Mutating an antibody against a DUF3954 domain protein

The surface covered by the antibody consisted mainly of beta strands, with a few loop residues, and mixed charged, polar and hydrophobic side chains. It belonged to a DUF3954 domain-containing protein from Bacillaceae. Nothing was tested at the bench: all structures and effects on binding were a model's predictions.

Target sequence: MNNKKLVLPKKETIDLTENATYVVSDGKLEKLPMPRTGYGEHVVEWLGGHMHKSVNTEVKKAVRNE

Starting antibody variable domains: VH: EVQLVESGGGVVQPGGSLRLSCAVSGFTISDYDMHWVRQAPGKGLDWVSLISKGHADSYYADSVKGRFTISRDSSKNSLYLQMNSLRTEDTALYYCAKDGEYDDENSTEYLDIWGQGTMVTVSS VL: DIQMTQSPSSLSASVGDRVTITCRASQSVKYVLNWYQQKPGKAPKLLIYVANKLQSGVPSRFSGSGSGTDFTLTISSLQPEDFATYYCQQSFRTPLTFGPGTKVDIK

Folding the sequences together gives this model.
Amino acid sequence: MNNKKLVLPKKETIDLTENATYVVSDGKLEKLPMPRTGYGEHVVEWLGGHMHKSVNTEVKKAVRNE
Amino acid sequence: EVQLVESGGGVVQPGGSLRLSCAVSGFTISDYDMHWVRQAPGKGLDWVSLISKGHADSYYADSVKGRFTISRDSSKNSLYLQMNSLRTEDTALYYCAKDGEYDDENSTEYLDIWGQGTMVTVSS
Amino acid sequence: DIQMTQSPSSLSASVGDRVTITCRASQSVKYVLNWYQQKPGKAPKLLIYVANKLQSGVPSRFSGSGSGTDFTLTISSLQPEDFATYYCQQSFRTPLTFGPGTKVDIK
């Protein structure tokens, strides 16, 4: 049944074999990939009930410049 | 090719109102976060407000919250700042500025294109 | 709100000098720190975004470094056109905040 009034999907399929952070806002699924080093943070700022920005950081290893 | 042109500044008494406009060319205004930043004469830069792309959510510096309203009109490709209950400390050159594109490595805001500014003077 | 400070507030330097300006945030802004140049009577111009990325058209003598709370803008060999005021600005958290500026004058 095609309904032309529905432009955004209500469901998405994600791959559970892949480590990531997923954020759902405004009918969109945003994938934040796992930090390359395996250590780090994903920070999401919400403004007015919507995802405004995301910041992906990787934690530096203890050994500097090596 | 990309231009931001502010207008609507002037001299007003404390408690008065002004509406600033920013005419945008070279990009579609609703595709980017848009900002107002002000600078008092001889002073530094002071972020005022943003309106988000898409949903047009608005956010304000504490010093202007409840007095200023940011808005946009996509049909005119223009940004606005309605300023009410003006105070002498609101005296400044007001810039509109465009946020840069959302980058998939880090989504960050950086103000890559600025207008020339429009001067607002609030004097008793 | 995240408070931004800059050091020094002003400096005098000669053409050819290496100039270093520091910026400190009251809490971590990760890498989300931008630098702007402003000449008298002109709008600010973006130089560096995300701590260390050079904006298109900006000379390579400008570089940025740092993360967390401590950031540095370096001009490797000061040119006559670099006499201006420099602002850092964090975008990690809304409201966006600017440092107070560092004025670079001729000696």

Residues were numbered sequentially along each chain, not by an antibody scheme. Each mutant was built on the running best and compared with it, beginning with the starting antibody, which the model could not place reliably on the target.

Heavy-chain D33H and S52D left the predicted binding about the same. Together they moved a negative charge from CDR-H1 to CDR-H2, but the antibody's position remained uncertain, and neither was kept.

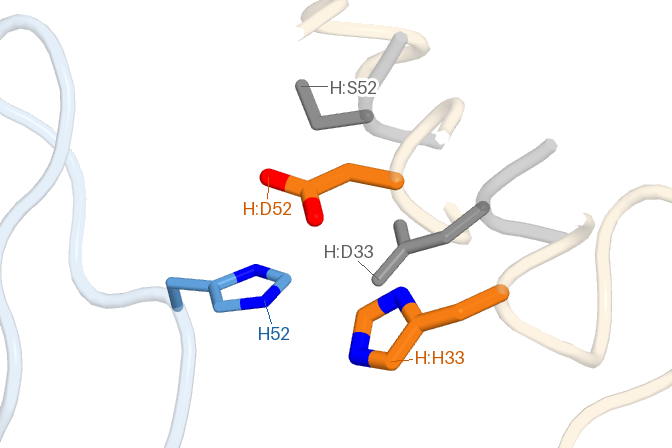
Heavy-chain S52D and D33H near target H52, with old side chains in gray, new ones in orange and target residues in blue. Each close-up shows one of several predicted models, with close polar atoms joined by dashes; the text goes by what most predictions agree on, which may be fewer bonds.

Light-chain Y31N and S91K were expected to hurt. They removed a ring from CDR-L1 and added a positive charge to CDR-L3. With no dependable structure before or after, contacts could not explain the result, and the starting antibody remained the running best.

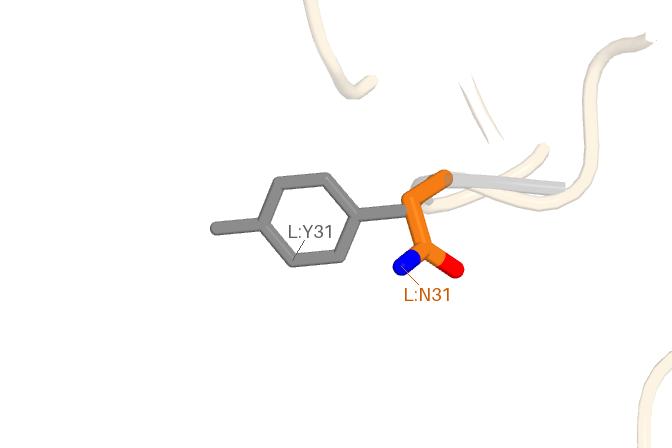
Light-chain Y31N, with the old antibody overlaid on the new pose and no target residue near enough to draw.

With heavy-chain D57Y and E105Y, the modelled interface improved, and a definite pose emerged. In CDR-H2, Y57 lay against target L47, H50 and H52 and hydrogen-bonded to that last histidine. In CDR-H3, Y105 rested on target N56. Tyrosine offers a broad packing face that a carboxylate lacks, which probably suited these sites, although the credit could not be divided. This mutant became the running best.

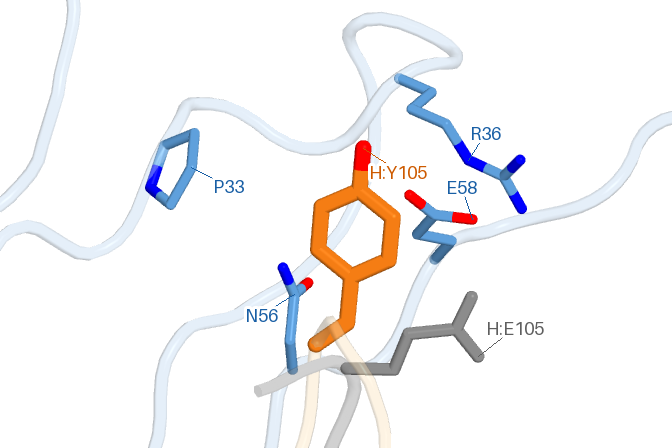
Heavy-chain E105Y beside target P33, R36, N56 and E58.

A mutant combining heavy-chain Y57D, D104E and Y105E with light-chain Y31F was less likely to bind, by the model. It undid both new tyrosines and removed the hydroxyl from light-chain Y31, which had hydrogen-bonded to the backbone of target N56. Heavy-chain D104 had made no consistent contact. The pose became uncertain again, plausibly because of the reversions, and the mutant was dropped.

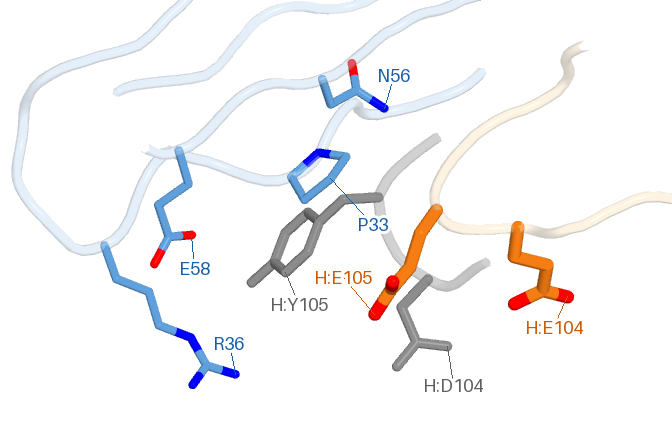
Heavy-chain Y105E and D104E beside target P33, R36, N56 and E58.

Heavy-chain H55R and S107G were expected to make little difference. Arginine lost the histidine's contact with target D26, while glycine gave up the serine's hydrogen bonds to target S54 and only grazed the strand. The contacts did not explain why these losses cost so little. The running best stayed as it was.

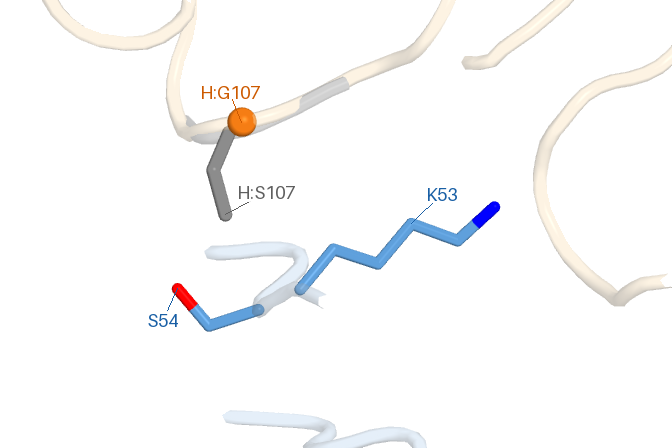
Heavy-chain S107G next to target K53 and S54.

The modelled interface deteriorated sharply with light-chain F92M and T94Y. In CDR-L3, F92 had covered target V43 and V55, while T94 had hydrogen-bonded to target E45 and touched L47. A flexible methionine might cover the valines less well, and a tyrosine might crowd the threonine's site, but the mutant could not be placed well enough to tell. It was discarded.

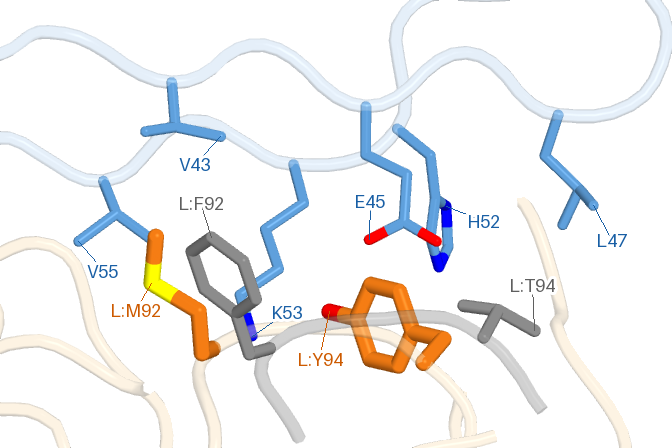
Light-chain T94Y and F92M among target V43, E45, L47 and V55.

Heavy-chain D104P, T108V and E109D, together with light-chain L96D, were expected to help. Proline gained contact with target P33, valine brushed target K53 through V55, and heavy-chain D109 preserved a hydrogen bond to target H52 and a salt bridge to K53. Light-chain D96 formed its own salt bridge with that lysine, which leucine had scarcely reached.

Elsewhere, heavy-chain Y105 gained a backbone hydrogen bond with target N56, and light-chain T94 bonded to target K53, while heavy-chain Y57 and light-chain Y31 lost some packing. A better polar setting for the lysine was one plausible cause of the gain. All four mutations were carried forward.

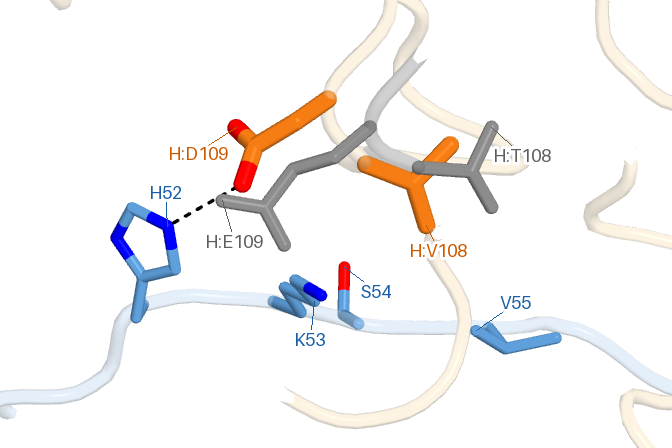
Heavy-chain E109D and T108V along target H52, K53, S54 and V55.

Light-chain F92Y and T94S made the antibody less likely to bind, by the model. Tyrosine still covered target V43 and V55, and serine retained the contacts with target E45, L47 and K53. The visible loss lay elsewhere, in a hydrogen bond from heavy-chain Y57 to the backbone of target M51. Local contacts thus did not explain the decline, and the pair was set aside.

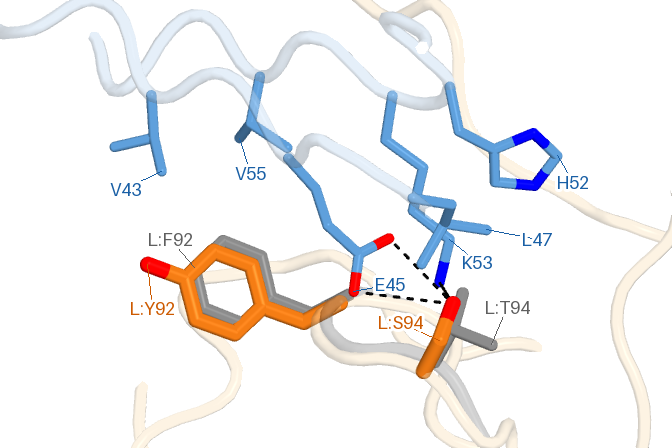
Light-chain T94S and F92Y among target V43, E45, L47, K53 and V55.

After heavy-chain Y57F and Y105S, the modelled interface deteriorated. Phenylalanine packed against target L47, H50 and H52 but, lacking a hydroxyl, lost the hydrogen bonds to target M51 and H52. Serine lost the ring's contacts with target P33 and R36, along with the backbone bond to N56. Either mutation could have been responsible, and both tyrosines stayed.

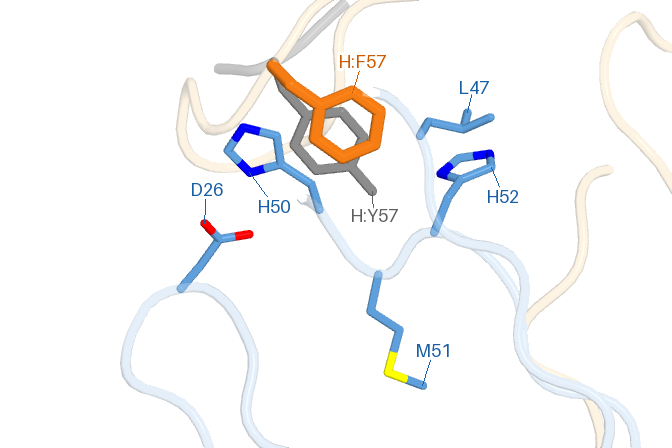
Heavy-chain Y57F beside target L47, H50, M51 and H52.

The mutant with heavy-chain A56G and light-chain Y31N was more likely to bind, by the model. Neither alanine nor glycine made steady contact, and asparagine only skimmed target V55, whereas tyrosine had packed and hydrogen-bonded with target N56. Heavy-chain H55 gained packing against target H50, and heavy-chain V108 against target K53, while heavy-chain D109 lost its hydrogen bond and salt bridge.

These trades gave no clear explanation, though glycine's flexibility may have let CDR-H2 settle. Both mutations entered the running best, even though Y31N had earlier been part of an unfavorable pair in a different background.

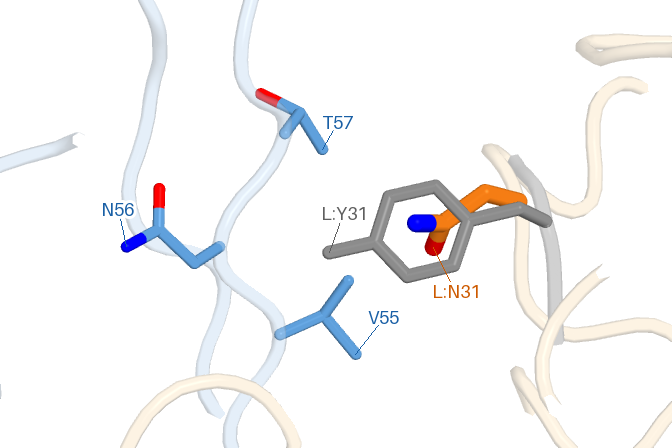
Light-chain Y31N near target V55, N56 and T57.

Heavy-chain S107N and light-chain K30R improved the modelled interface. Asparagine maintained the backbone pairing with target S54 and added packing against it. Arginine, like lysine, formed a salt bridge with target E41 and leaned on T57. The extra packing may have mattered, but so might arginine's broader charged group. Both were kept.

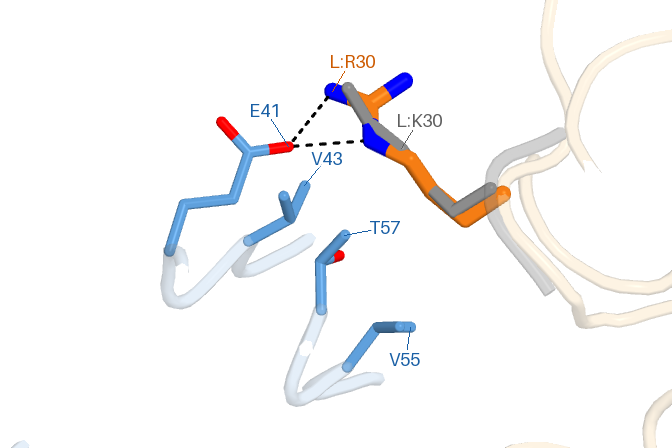
Light-chain K30R near target E41, V43, V55 and T57.

Heavy-chain P104I with light-chain D96E was expected to hurt. Isoleucine still met target P33, but glutamate lost the salt bridge to target K53, and heavy-chain N107 stopped packing against target S54. Glutamate carries the same charge as aspartate on a longer arm, so the bridge seemed to depend on geometry. Losing proline's rigidity could also have contributed. Neither mutation was retained.

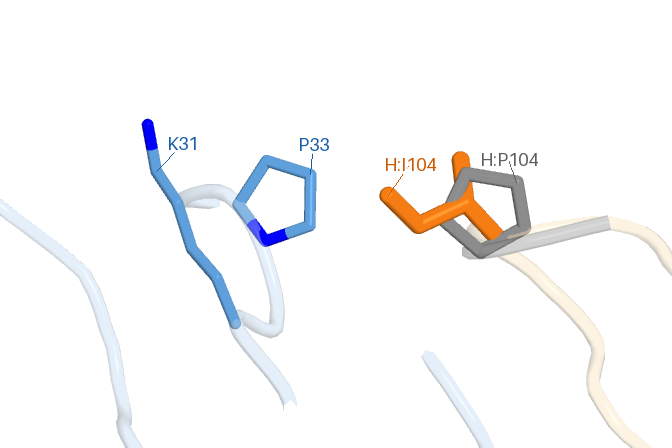
Heavy-chain P104I beside target K31 and P33.

Heavy-chain Y105S and light-chain R30Y gave a mutant that was less likely to bind, by the model. Serine again kept only a faint contact with target N56, and neighboring heavy-chain P104 came away from target P33. The light-chain tyrosine added packing against target V43 but reduced the E41 salt bridge to a hydrogen bond. The new packing apparently did not repay the losses, and the running best stood.

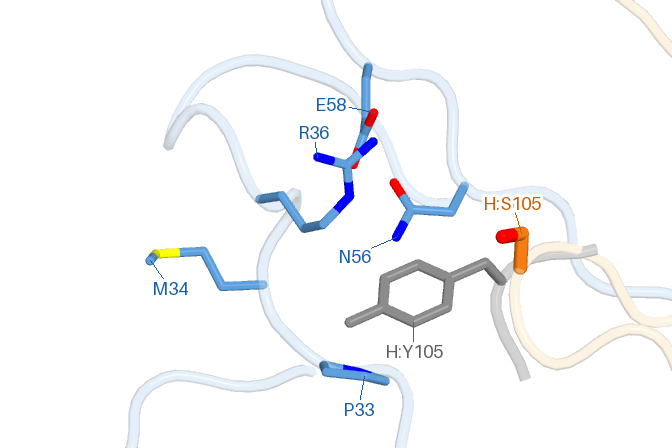
Heavy-chain Y105S near target P33, M34, R36, N56 and E58.

With heavy-chain L50E, Y59D, Y105S and D109N, the modelled interface deteriorated greatly. Glutamate exchanged leucine's packing against target H52 for a hydrogen bond, aspartate still touched target L47, and asparagine remained marginal. Serine held the backbone bond to target N56 but lost the ring's packing. Heavy-chain Y57, though unchanged, lost its hold on target M51 and H52. The new acids may have disturbed a patch that favored nonpolar cover, and the set was rejected.

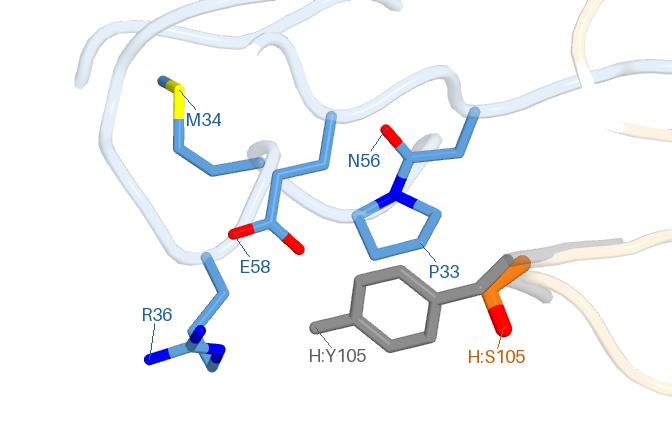
Heavy-chain Y105S in this combination, with target P33, R36 and N56.

Heavy-chain H55Y, N107D and V108W plus light-chain F92D were expected to hurt severely. The original heavy-chain residues had contacted target D26, H50, K53 and S54, and the phenylalanine had covered target V43 and V55. No reliable pose remained. A charge facing the valines or a bulky tryptophan beside the strand could each have been disruptive, but neither was tested alone. None was adopted.

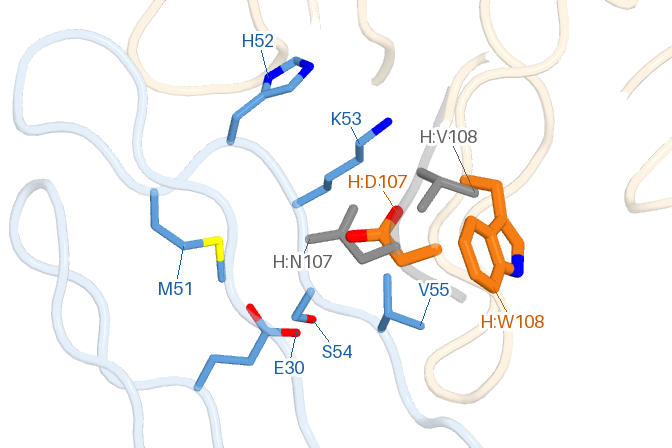
Heavy-chain N107D and V108W near target E30 and M51 through V55.

Heavy-chain Y57L and N107L left the antibody far less likely to bind, by the model. Of the tyrosine's partners, L57 retained only target H50. L107 lost the backbone pairing with target S54, and heavy-chain V108 no longer packed against target K53. Hydrophobic bulk seemed a poor substitute for residues that both packed and hydrogen-bonded, and the mutant was dropped.

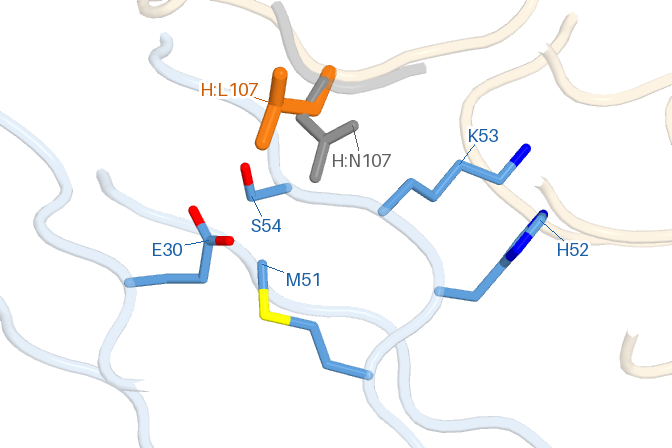
Heavy-chain N107L near target E30 and M51 through S54.

The best design overall carried heavy-chain A56G, D57Y, D104P, E105Y, S107N, T108V and E109D, with light-chain K30R, Y31N and L96D. It was far more likely to bind than the starting antibody, by the model, although its interface was predicted with only moderate confidence.

Final sequences: VH: EVQLVESGGGVVQPGGSLRLSCAVSGFTISDYDMHWVRQAPGKGLDWVSLISKGHGYSYYADSVKGRFTISRDSSKNSLYLQMNSLRTEDTALYYCAKDGEYDPYNNVDYLDIWGQGTMVTVSS VL: DIQMTQSPSSLSASVGDRVTITCRASQSVRNVLNWYQQKPGKAPKLLIYVANKLQSGVPSRFSGSGSGTDFTLTISSLQPEDFATYYCQQSFRTPDTFGPGTKVDIK

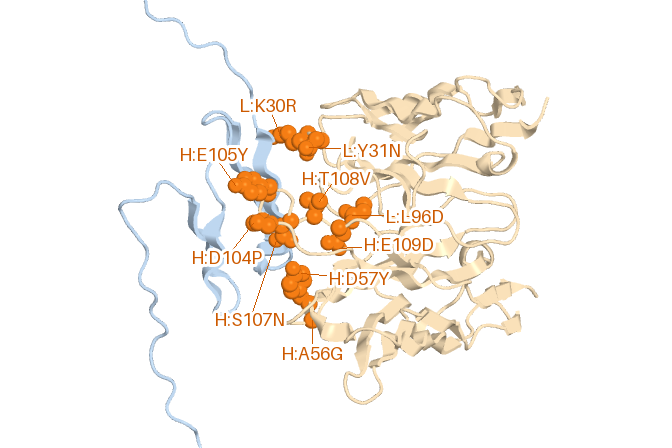
The final complex, with the target in pale blue, the antibody in pale orange and the mutated side chains as orange spheres.

On the heavy chain, the predictions favored tyrosine at 57, with a ring for target L47, H50 and H52 and a hydroxyl for hydrogen bonding, flanked by the uncharged heavy-chain L50 and Y59. They also favored a CDR-H3 that paired its backbone with target S54 and N56, using asparagine at 107 and tyrosine at 105. That tyrosine covered target P33 and R36, with heavy-chain P104 and V108 adding packing on either side.

On the light chain, the predictions favored a positive residue at 30 for target E41, a short acid at 96 for target K53, phenylalanine at 92 over target V43 and V55, and threonine at 94 for target E45 and K53. Because mutations always came in groups, these preferences remained inferences. The changes to avoid, by the model, were removing the key aromatic rings, putting acids against hydrophobic patches, and enlarging light-chain T94 or heavy-chain V108 to aromatics. Even conservative swaps in CDR-L3 accompanied weaker predicted binding.